# Fitting a minibinder to a charged face of NsrR

The site on the HTH-type transcriptional repressor NsrR posed a problem of mixed chemistry. Flexible lysines and arginines lay among small polar groups and a tyrosine, so a binder had to compete with water for much of the surface.

Target sequence: MKINAFADVSLRALMVLAAAPGGTLLTTQNIADTVGTPYNHVSKAMAKLRKLGLIDVERGRTGGSRLSHAGRIATVGQILRQLDTRTDAAECVAPGGNCPLLSECKLRSALSRAREAFYRELDGVVIADLPVSRQMEPVFEMIGLRPGL

Starting minibinder, 94 residues: DLKRILLEIVEDAFDAFQDQIFTIFQKKYKKGEIDAEEFIKIAEIQFGKLKDILIEELKKQGITEVSDEDIEEIKEDEMEDFRDMAEDFEDENQ

Predicted starting complex, target first:
Amino acid sequence: MKINAFADVSLRALMVLAAAPGGTLLTTQNIADTVGTPYNHVSKAMAKLRKLGLIDVERGRTGGSRLSHAGRIATVGQILRQLDTRTDAAECVAPGGNCPLLSECKLRSALSRAREAFYRELDGVVIADLPVSRQMEPVFEMIGLRPGL
Amino acid sequence: DLKRILLEIVEDAFDAFQDQIFTIFQKKYKKGEIDAEEFIKIAEIQFGKLKDILIEELKKQGITEVSDEDIEEIKEDEMEDFRDMAEDFEDENQ
Repeated sequence: MKINAFADVSLRALMVLAAAPGGTLLTTQNIADTVGTPYNHVSKAMAKLRKLGLIDVERGRTGGSRLSHAGRIATVGQILRQLDTRTDAAECVAPGGNCPLLSECKLRSALSRAREAFYRELDGVVIADLPVSRQMEPVFEMIGLRPGL
Repeated sequence: DLKRILLEIVEDAFDAFQDQIFTIFQKKYKKGEIDAEEFIKIAEIQFGKLKDILIEELKKQGITEVSDEDIEEIKEDEMEDFRDMAEDFEDENQ
């Protein structure tokens, strides 16, 4: 199972913020340069992370972002549940509300349970504790994150 | 769930619009033509127009699973994100 690109960018942004020296404020540009992701994608992720209460933002020329208390204890499983929420079912956009996948409700239920089991395995992985080191490369590879930030 | 799929389509439309509007803001800001506060007021109007267009289009298509209130909530969420994005950009480029 591959996490969506938005969740991936958001997790990587949190990891960069966690790796920053004690209380350092990072700009959106700092984060974008570090993770190698276009500015606009990181800007969207930062707005969402702020809305979720996972970062604190200071305004002004010397401002930037840092992890909030909630962000410092947030887990990978927690973040994926919040951000990796797109529908698994085939698209049912026919006018009149007829869904061709109605007979697949049991399959959707099984996939939903599998997704939750995947997130539950990641509930023990605190983002701020992830070292950007070779020791954690297998974990990052399993969840699609790039090692060595 | 058909409603959830339709809401995702509406969200995607607002996301695409937000990206276009943010790019326009960045260019105008760097040219000194506008600040974030001024552009946010313009964007509010434009997001409202997109909402009205989507409501009318869903009505024309006979789609009733998504209410006007659902679309308003998505617009407000997207506009809040845009405000944050514009303000952050302004702070970093002063």

All structures and binding effects here were computed rather than measured, and should be read as predictions.

## Leucine in place of Gln26

Binder Gln26, on helix 1, hydrogen-bonded to target Asn40. In predicted binding, leucine there was a large step backward from the starting design. No reliable pose emerged, possibly because leucine cannot hydrogen-bond to that amide.

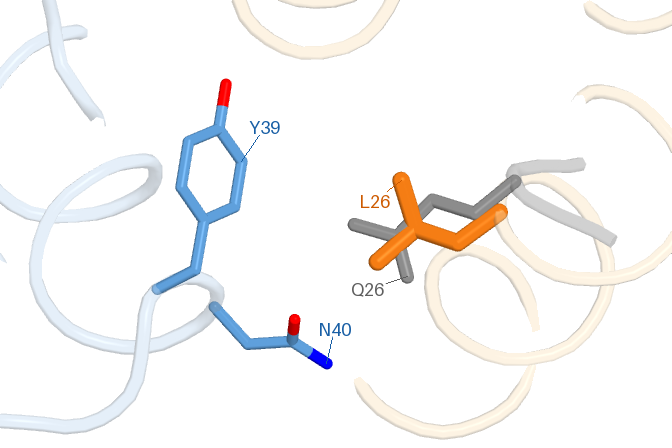
Leucine (orange) in place of binder Gln26 (gray), with target Tyr39 and Asn40 (blue). Throughout, dashed lines are the polar contacts of just the one model drawn; the description keeps to bonds found in a majority of the models.

## Glutamate in place of Phe22, arginine in place of Gln94

Binder Phe22, on helix 1, rested against target Tyr39, Asn40 and Ser43, while the terminal Gln94 grazed target Arg61. Given both substitutions, the candidate was expected to fall far short of the starting design in binding. Its placement was uncertain. Trading a packed ring for a charge seemed the likelier cause, though neither change was tested alone.

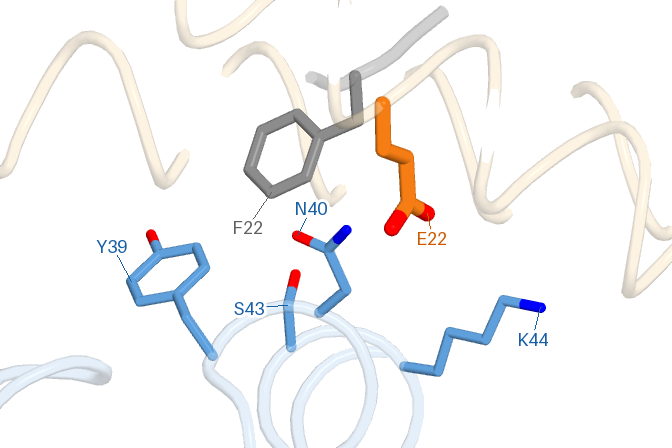
Glutamate in place of binder Phe22, with target Tyr39, Asn40, Ser43 and Lys44.

## Aspartate in place of Glu8, asparagine in place of Gln61

Binder Glu8, on helix 1, lay against target Arg86 and hydrogen-bonded to Thr87. Binder Gln61, on helix 2, had no steady target contact. With both shortened, predicted binding went down. Neither new residue engaged the target, suggesting that lost contact at position 8 contributed.

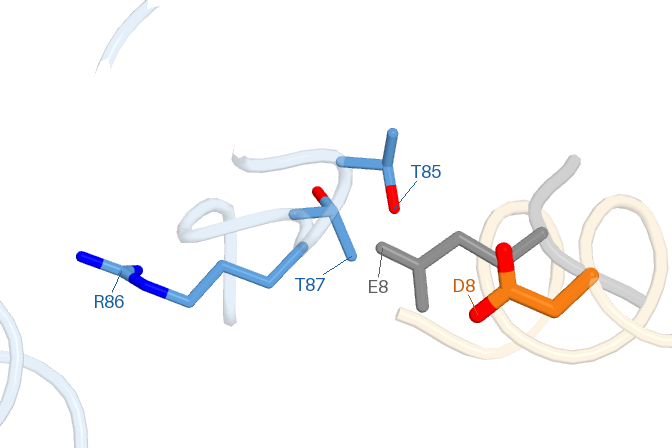
Aspartate in place of binder Glu8, with target Thr85, Arg86 and Thr87.

## Serine in place of Asp77, histidine in place of Phe89

On binder helix 3, Asp77 held target Lys51 through a salt bridge and a backbone hydrogen bond, and Phe89 leaned on target Tyr39. The substitutions produced much weaker predicted binding. No dependable pose remained, and the lost charge, the more polar ring or both could have been responsible.

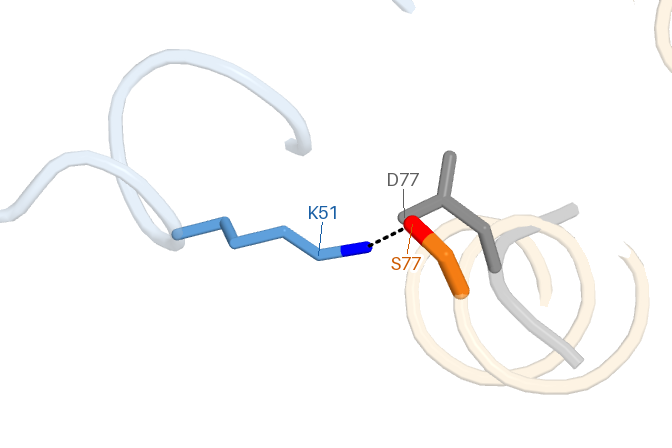
Serine in place of binder Asp77, with target Lys51.

## Methionine in place of Arg4

Binder Arg4, on helix 1, hydrogen-bonded to target Thr87. With methionine swapped in, the candidate was predicted to bind much like the starting design, which was retained. Met4 made no steady target contact, so that bond appeared dispensable.

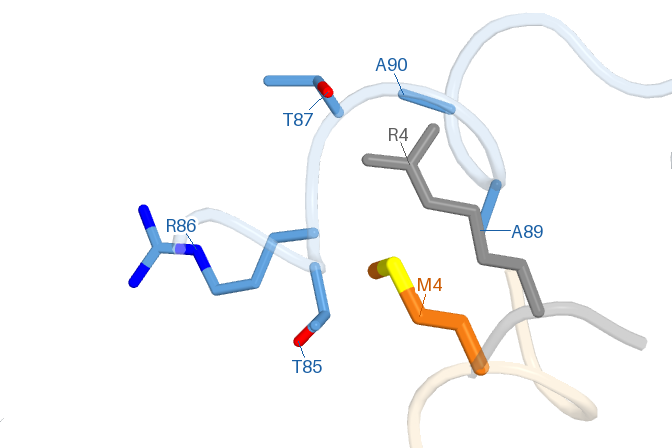
Methionine in place of binder Arg4, with target Thr85, Arg86, Thr87, Ala89 and Ala90.

## Methionine in place of Glu8, glutamine in place of Glu92

Binder Glu8 contacted target Arg86 and Thr87, while Glu92, on helix 3, touched target Thr27 and hydrogen-bonded to Thr28 and the backbone of Thr28 and Gln29. In modelled binding, the pair was a step backward.

Met8 lost contact. Gln92 kept Thr27 and a bond to Thr28 but lost the backbone bonds, and binder Asp88 gained a bond to Thr28. Backbone NH groups generally suit a carboxylate, although either substitution could have caused the decline.

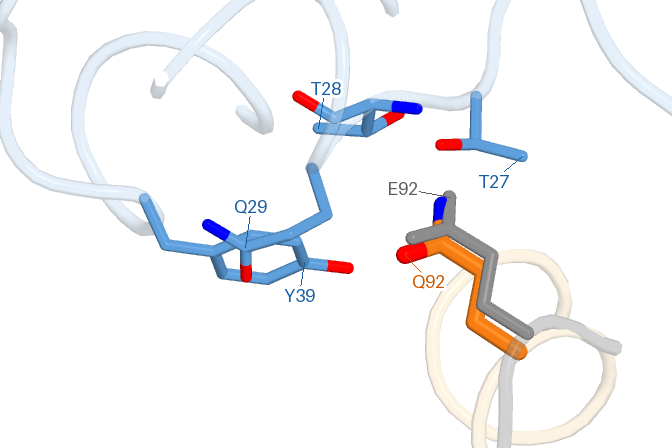
Glutamine in place of binder Glu92, with target Thr27, Thr28, Gln29 and Tyr39.

## Methionine in place of Glu65, tyrosine in place of Asp88

Binder Glu65, in a loop, had no steady target contact, and Asp88, on helix 3, only brushed target Thr28, Tyr39, Arg50 and Val57. The candidate was expected to roughly equal the starting design in binding and was not kept.

Met65 stayed unengaged. In a shifted pose, Tyr88 nestled against target Met46, Ala47, Arg50, Ile55 and Val57 and hydrogen-bonded to target Ser65. Binder Asp84 and Asp91 gained salt bridges to target Lys51 and Arg50, respectively, but Glu8 lost target Thr87 and Phe22 lost target Tyr39. Gains and losses apparently cancelled.

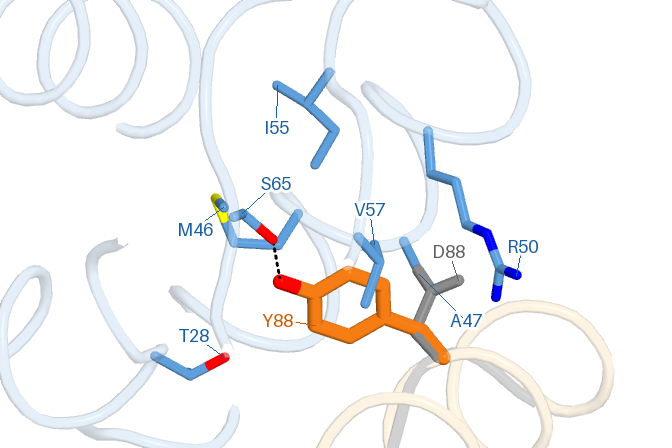
Tyrosine in place of binder Asp88, with the old binder laid onto the new pose and target Met46, Ala47, Arg50, Ile55, Val57 and Ser65 shown.

## Threonine in place of Met85, arginine in place of Glu87

On binder helix 3, Met85 lay against target Ser43 and Lys44, and Glu87 paired with target Arg59. With these substitutions, predicted binding dropped sharply. The complex could not be modelled confidently. Reduced packing and repulsion between arginines were both plausible causes.

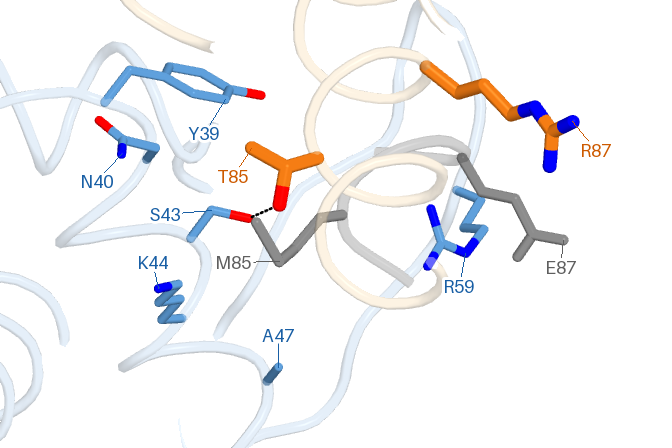
Threonine and arginine in place of binder Met85 and Glu87, with target Ser43, Lys44 and Arg59.

## Aspartate in place of Glu87

Binder Glu87 both lay along target Arg59 and formed a salt bridge with it. Aspartate produced essentially unaltered predicted binding and was not adopted. The bridge survived, while the packing and a hydrogen bond from binder Glu8 to target Thr87 disappeared. Charge seemed to matter more than length here.

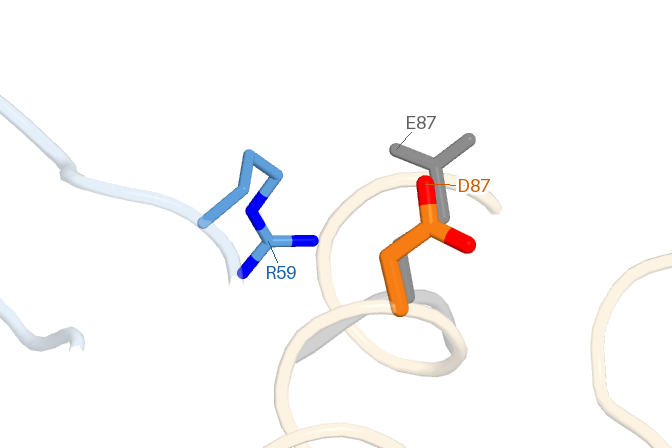
Aspartate in place of binder Glu87, with target Arg59.

## Serine in place of Asp1

Asp1, at the binder's amino terminus, had no steady target contact. With serine swapped in, the candidate ended up a stronger predicted binder and became the best design so far. Ser1 made no steady contact either. Binder Glu78 gained a salt bridge to target Lys44, but local contacts did not explain the improvement.

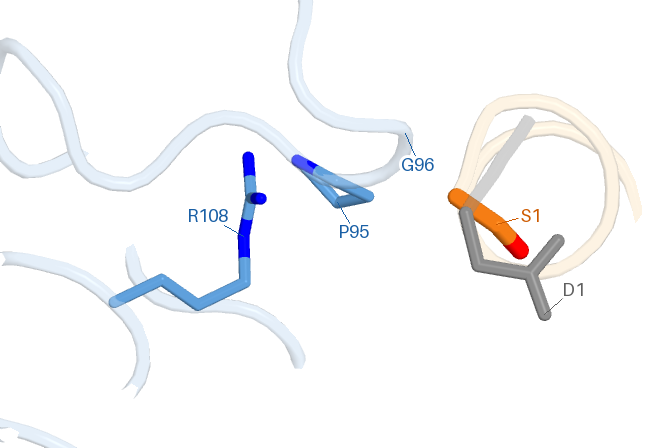
Serine in place of binder Asp1, with target Pro95, Gly96 and Arg108.

## Glutamate in place of Gln46, isoleucine in place of Asp84

Binder Gln46, on helix 2, lacked a steady target partner, whereas Asp84, on helix 3, formed a salt bridge with target Arg50. In predicted binding, the pair improved on the best design so far, and both were carried forward with Ser1.

Glu46 remained unengaged, Ile84 fitted against target Ala47, Arg50 and Lys51, and binder Arg4 gained a salt bridge to target Glu91. Isoleucine plausibly suited the alanine and the hydrocarbon stems of the basic residues, though its contribution was not isolated.

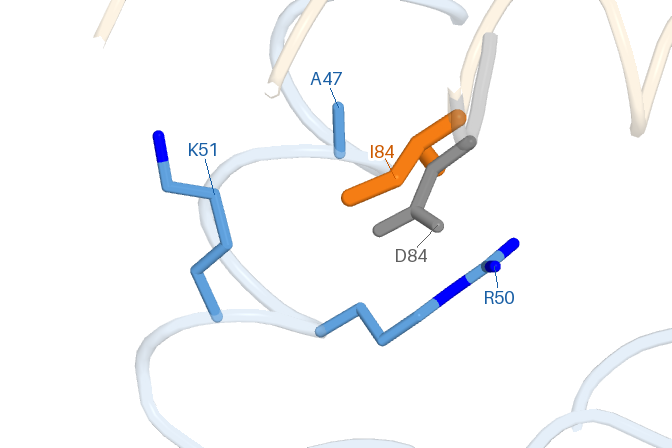
Isoleucine in place of binder Asp84, with target Ala47, Arg50 and Lys51.

## Asparagines in place of Glu8 and Thr23

By now binder Glu8 only rested on target Arg86, while Thr23, also on helix 1, hydrogen-bonded to target Asn40. Given both asparagines, the candidate was expected to match the best design so far in binding and was set aside.

Both contacts persisted. Binder Asp19 gained a salt bridge to target Lys44, while Gln18 lost Lys44 and Arg4 lost target Glu91. Unlike aspartate and methionine earlier, Asn8 still touched Arg86, which may explain why it was tolerated.

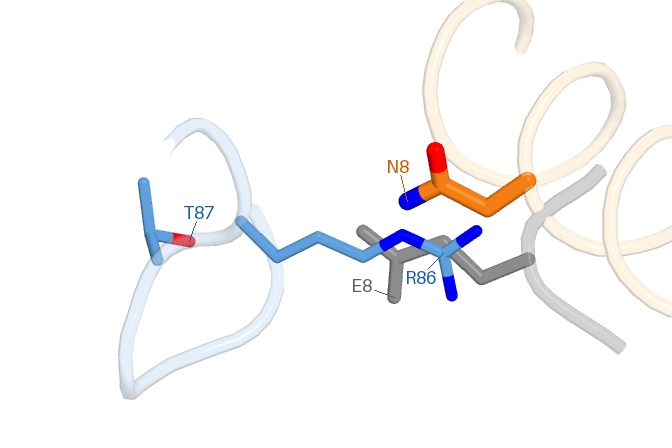
Asparagine in place of binder Glu8, with target Arg86 and Thr87.

## Asparagine in place of Thr23

This candidate changed only binder Thr23, a partner of target Asn40. Predicted binding stayed flat, and threonine was retained. Asn23 preserved the hydrogen bond, which apparently sufficed even though binder Asp19, Asp81 and Glu92 lost polar links to target Asn40, Lys44 and Tyr39, respectively.

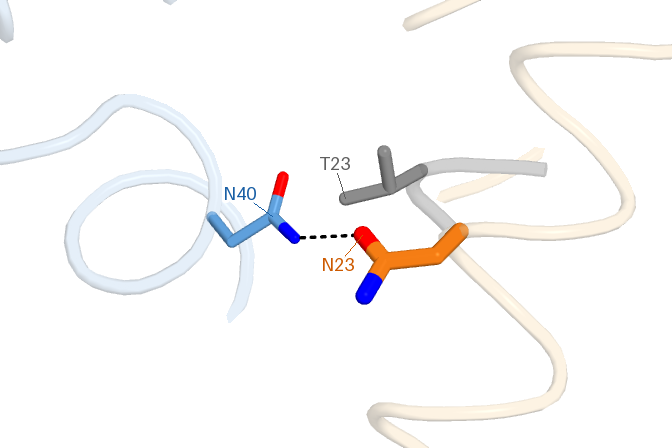
Asparagine in place of binder Thr23, with target Asn40.

## Tyrosine in place of Met85, glycine in place of Asp91

Binder Met85 touched target Ser43 and Lys44, while Asp91, further along helix 3, paired with target Arg59 and hydrogen-bonded to the Gly60 backbone. The substitutions produced far weaker predicted binding. No trustworthy pose was found. Tyrosine may have crowded the interface, or glycine may have cost both polar contacts and helix stability.

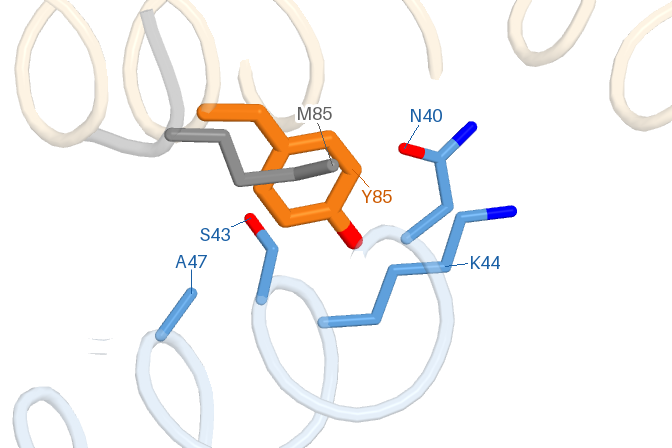
Tyrosine in place of binder Met85, with target Asn40, Ser43, Lys44 and Ala47.

## Asparagine in place of Asp15

Binder Asp15, on helix 1, formed a salt bridge with target Lys44. With asparagine swapped in, the candidate was predicted to bind like the best design so far and was not kept. A hydrogen bond replaced the bridge and seemed adequate, although binder Gln18 lost Lys44 and Arg4 lost target Glu91.

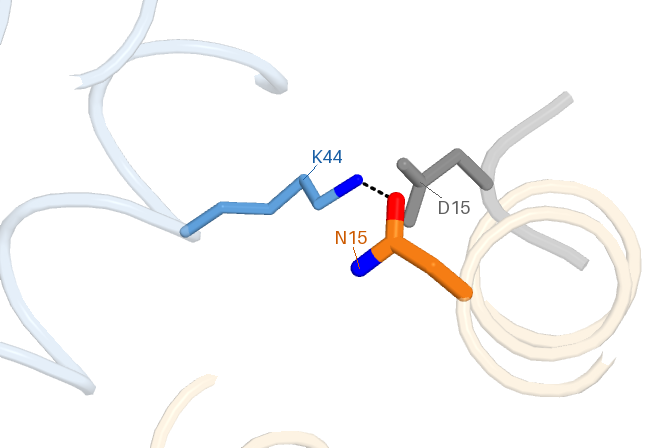
Asparagine in place of binder Asp15, with target Lys44.

## The resulting design

The best design overall carried serine in place of Asp1, glutamate in place of Gln46 and isoleucine in place of Asp84. It was predicted to bind far better than the start, with a confidently modelled interface.

Final sequence: SLKRILLEIVEDAFDAFQDQIFTIFQKKYKKGEIDAEEFIKIAEIEFGKLKDILIEELKKQGITEVSDEDIEEIKEDEMEDFRIMAEDFEDENQ

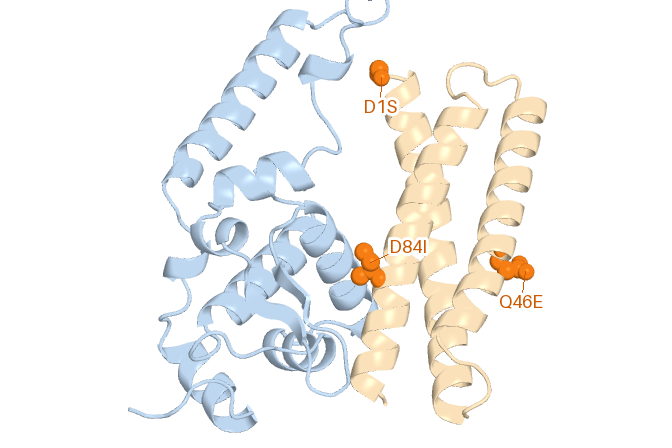
The final complex, with the target pale blue, the binder pale orange and the substituted side chains as orange spheres.

## What the predictions favored

The predictions favored an acidic binder helix 3, with Asp77, Glu78, Glu80 and Asp81 facing target Lys44, Lys48 and Lys51. Binder Asp88 met target Arg50, Glu87 and Asp91 met target Arg59, and Glu92 met the backbone of target Thr28 and Gln29. Aspartate also served at position 87.

Among these charges, the favored binder placed nonpolar side chains: Phe22 and Phe89 on target Tyr39, Met85 on target Ser43 and Lys44, and Ile84 beside target Ala47. Helix 1 offered hydrogen-bonding groups at positions 19, 23 and 26 to target Asn40, and Glu8 and Asp12 to target Arg86.

The clearest thing to avoid was leucine at binder position 26. Paired substitutions also argued, less directly, against making either phenylalanine polar, replacing Met85 with threonine or tyrosine, losing position 8's target contact, or removing the negative charge at 77, 87, 91 or 92.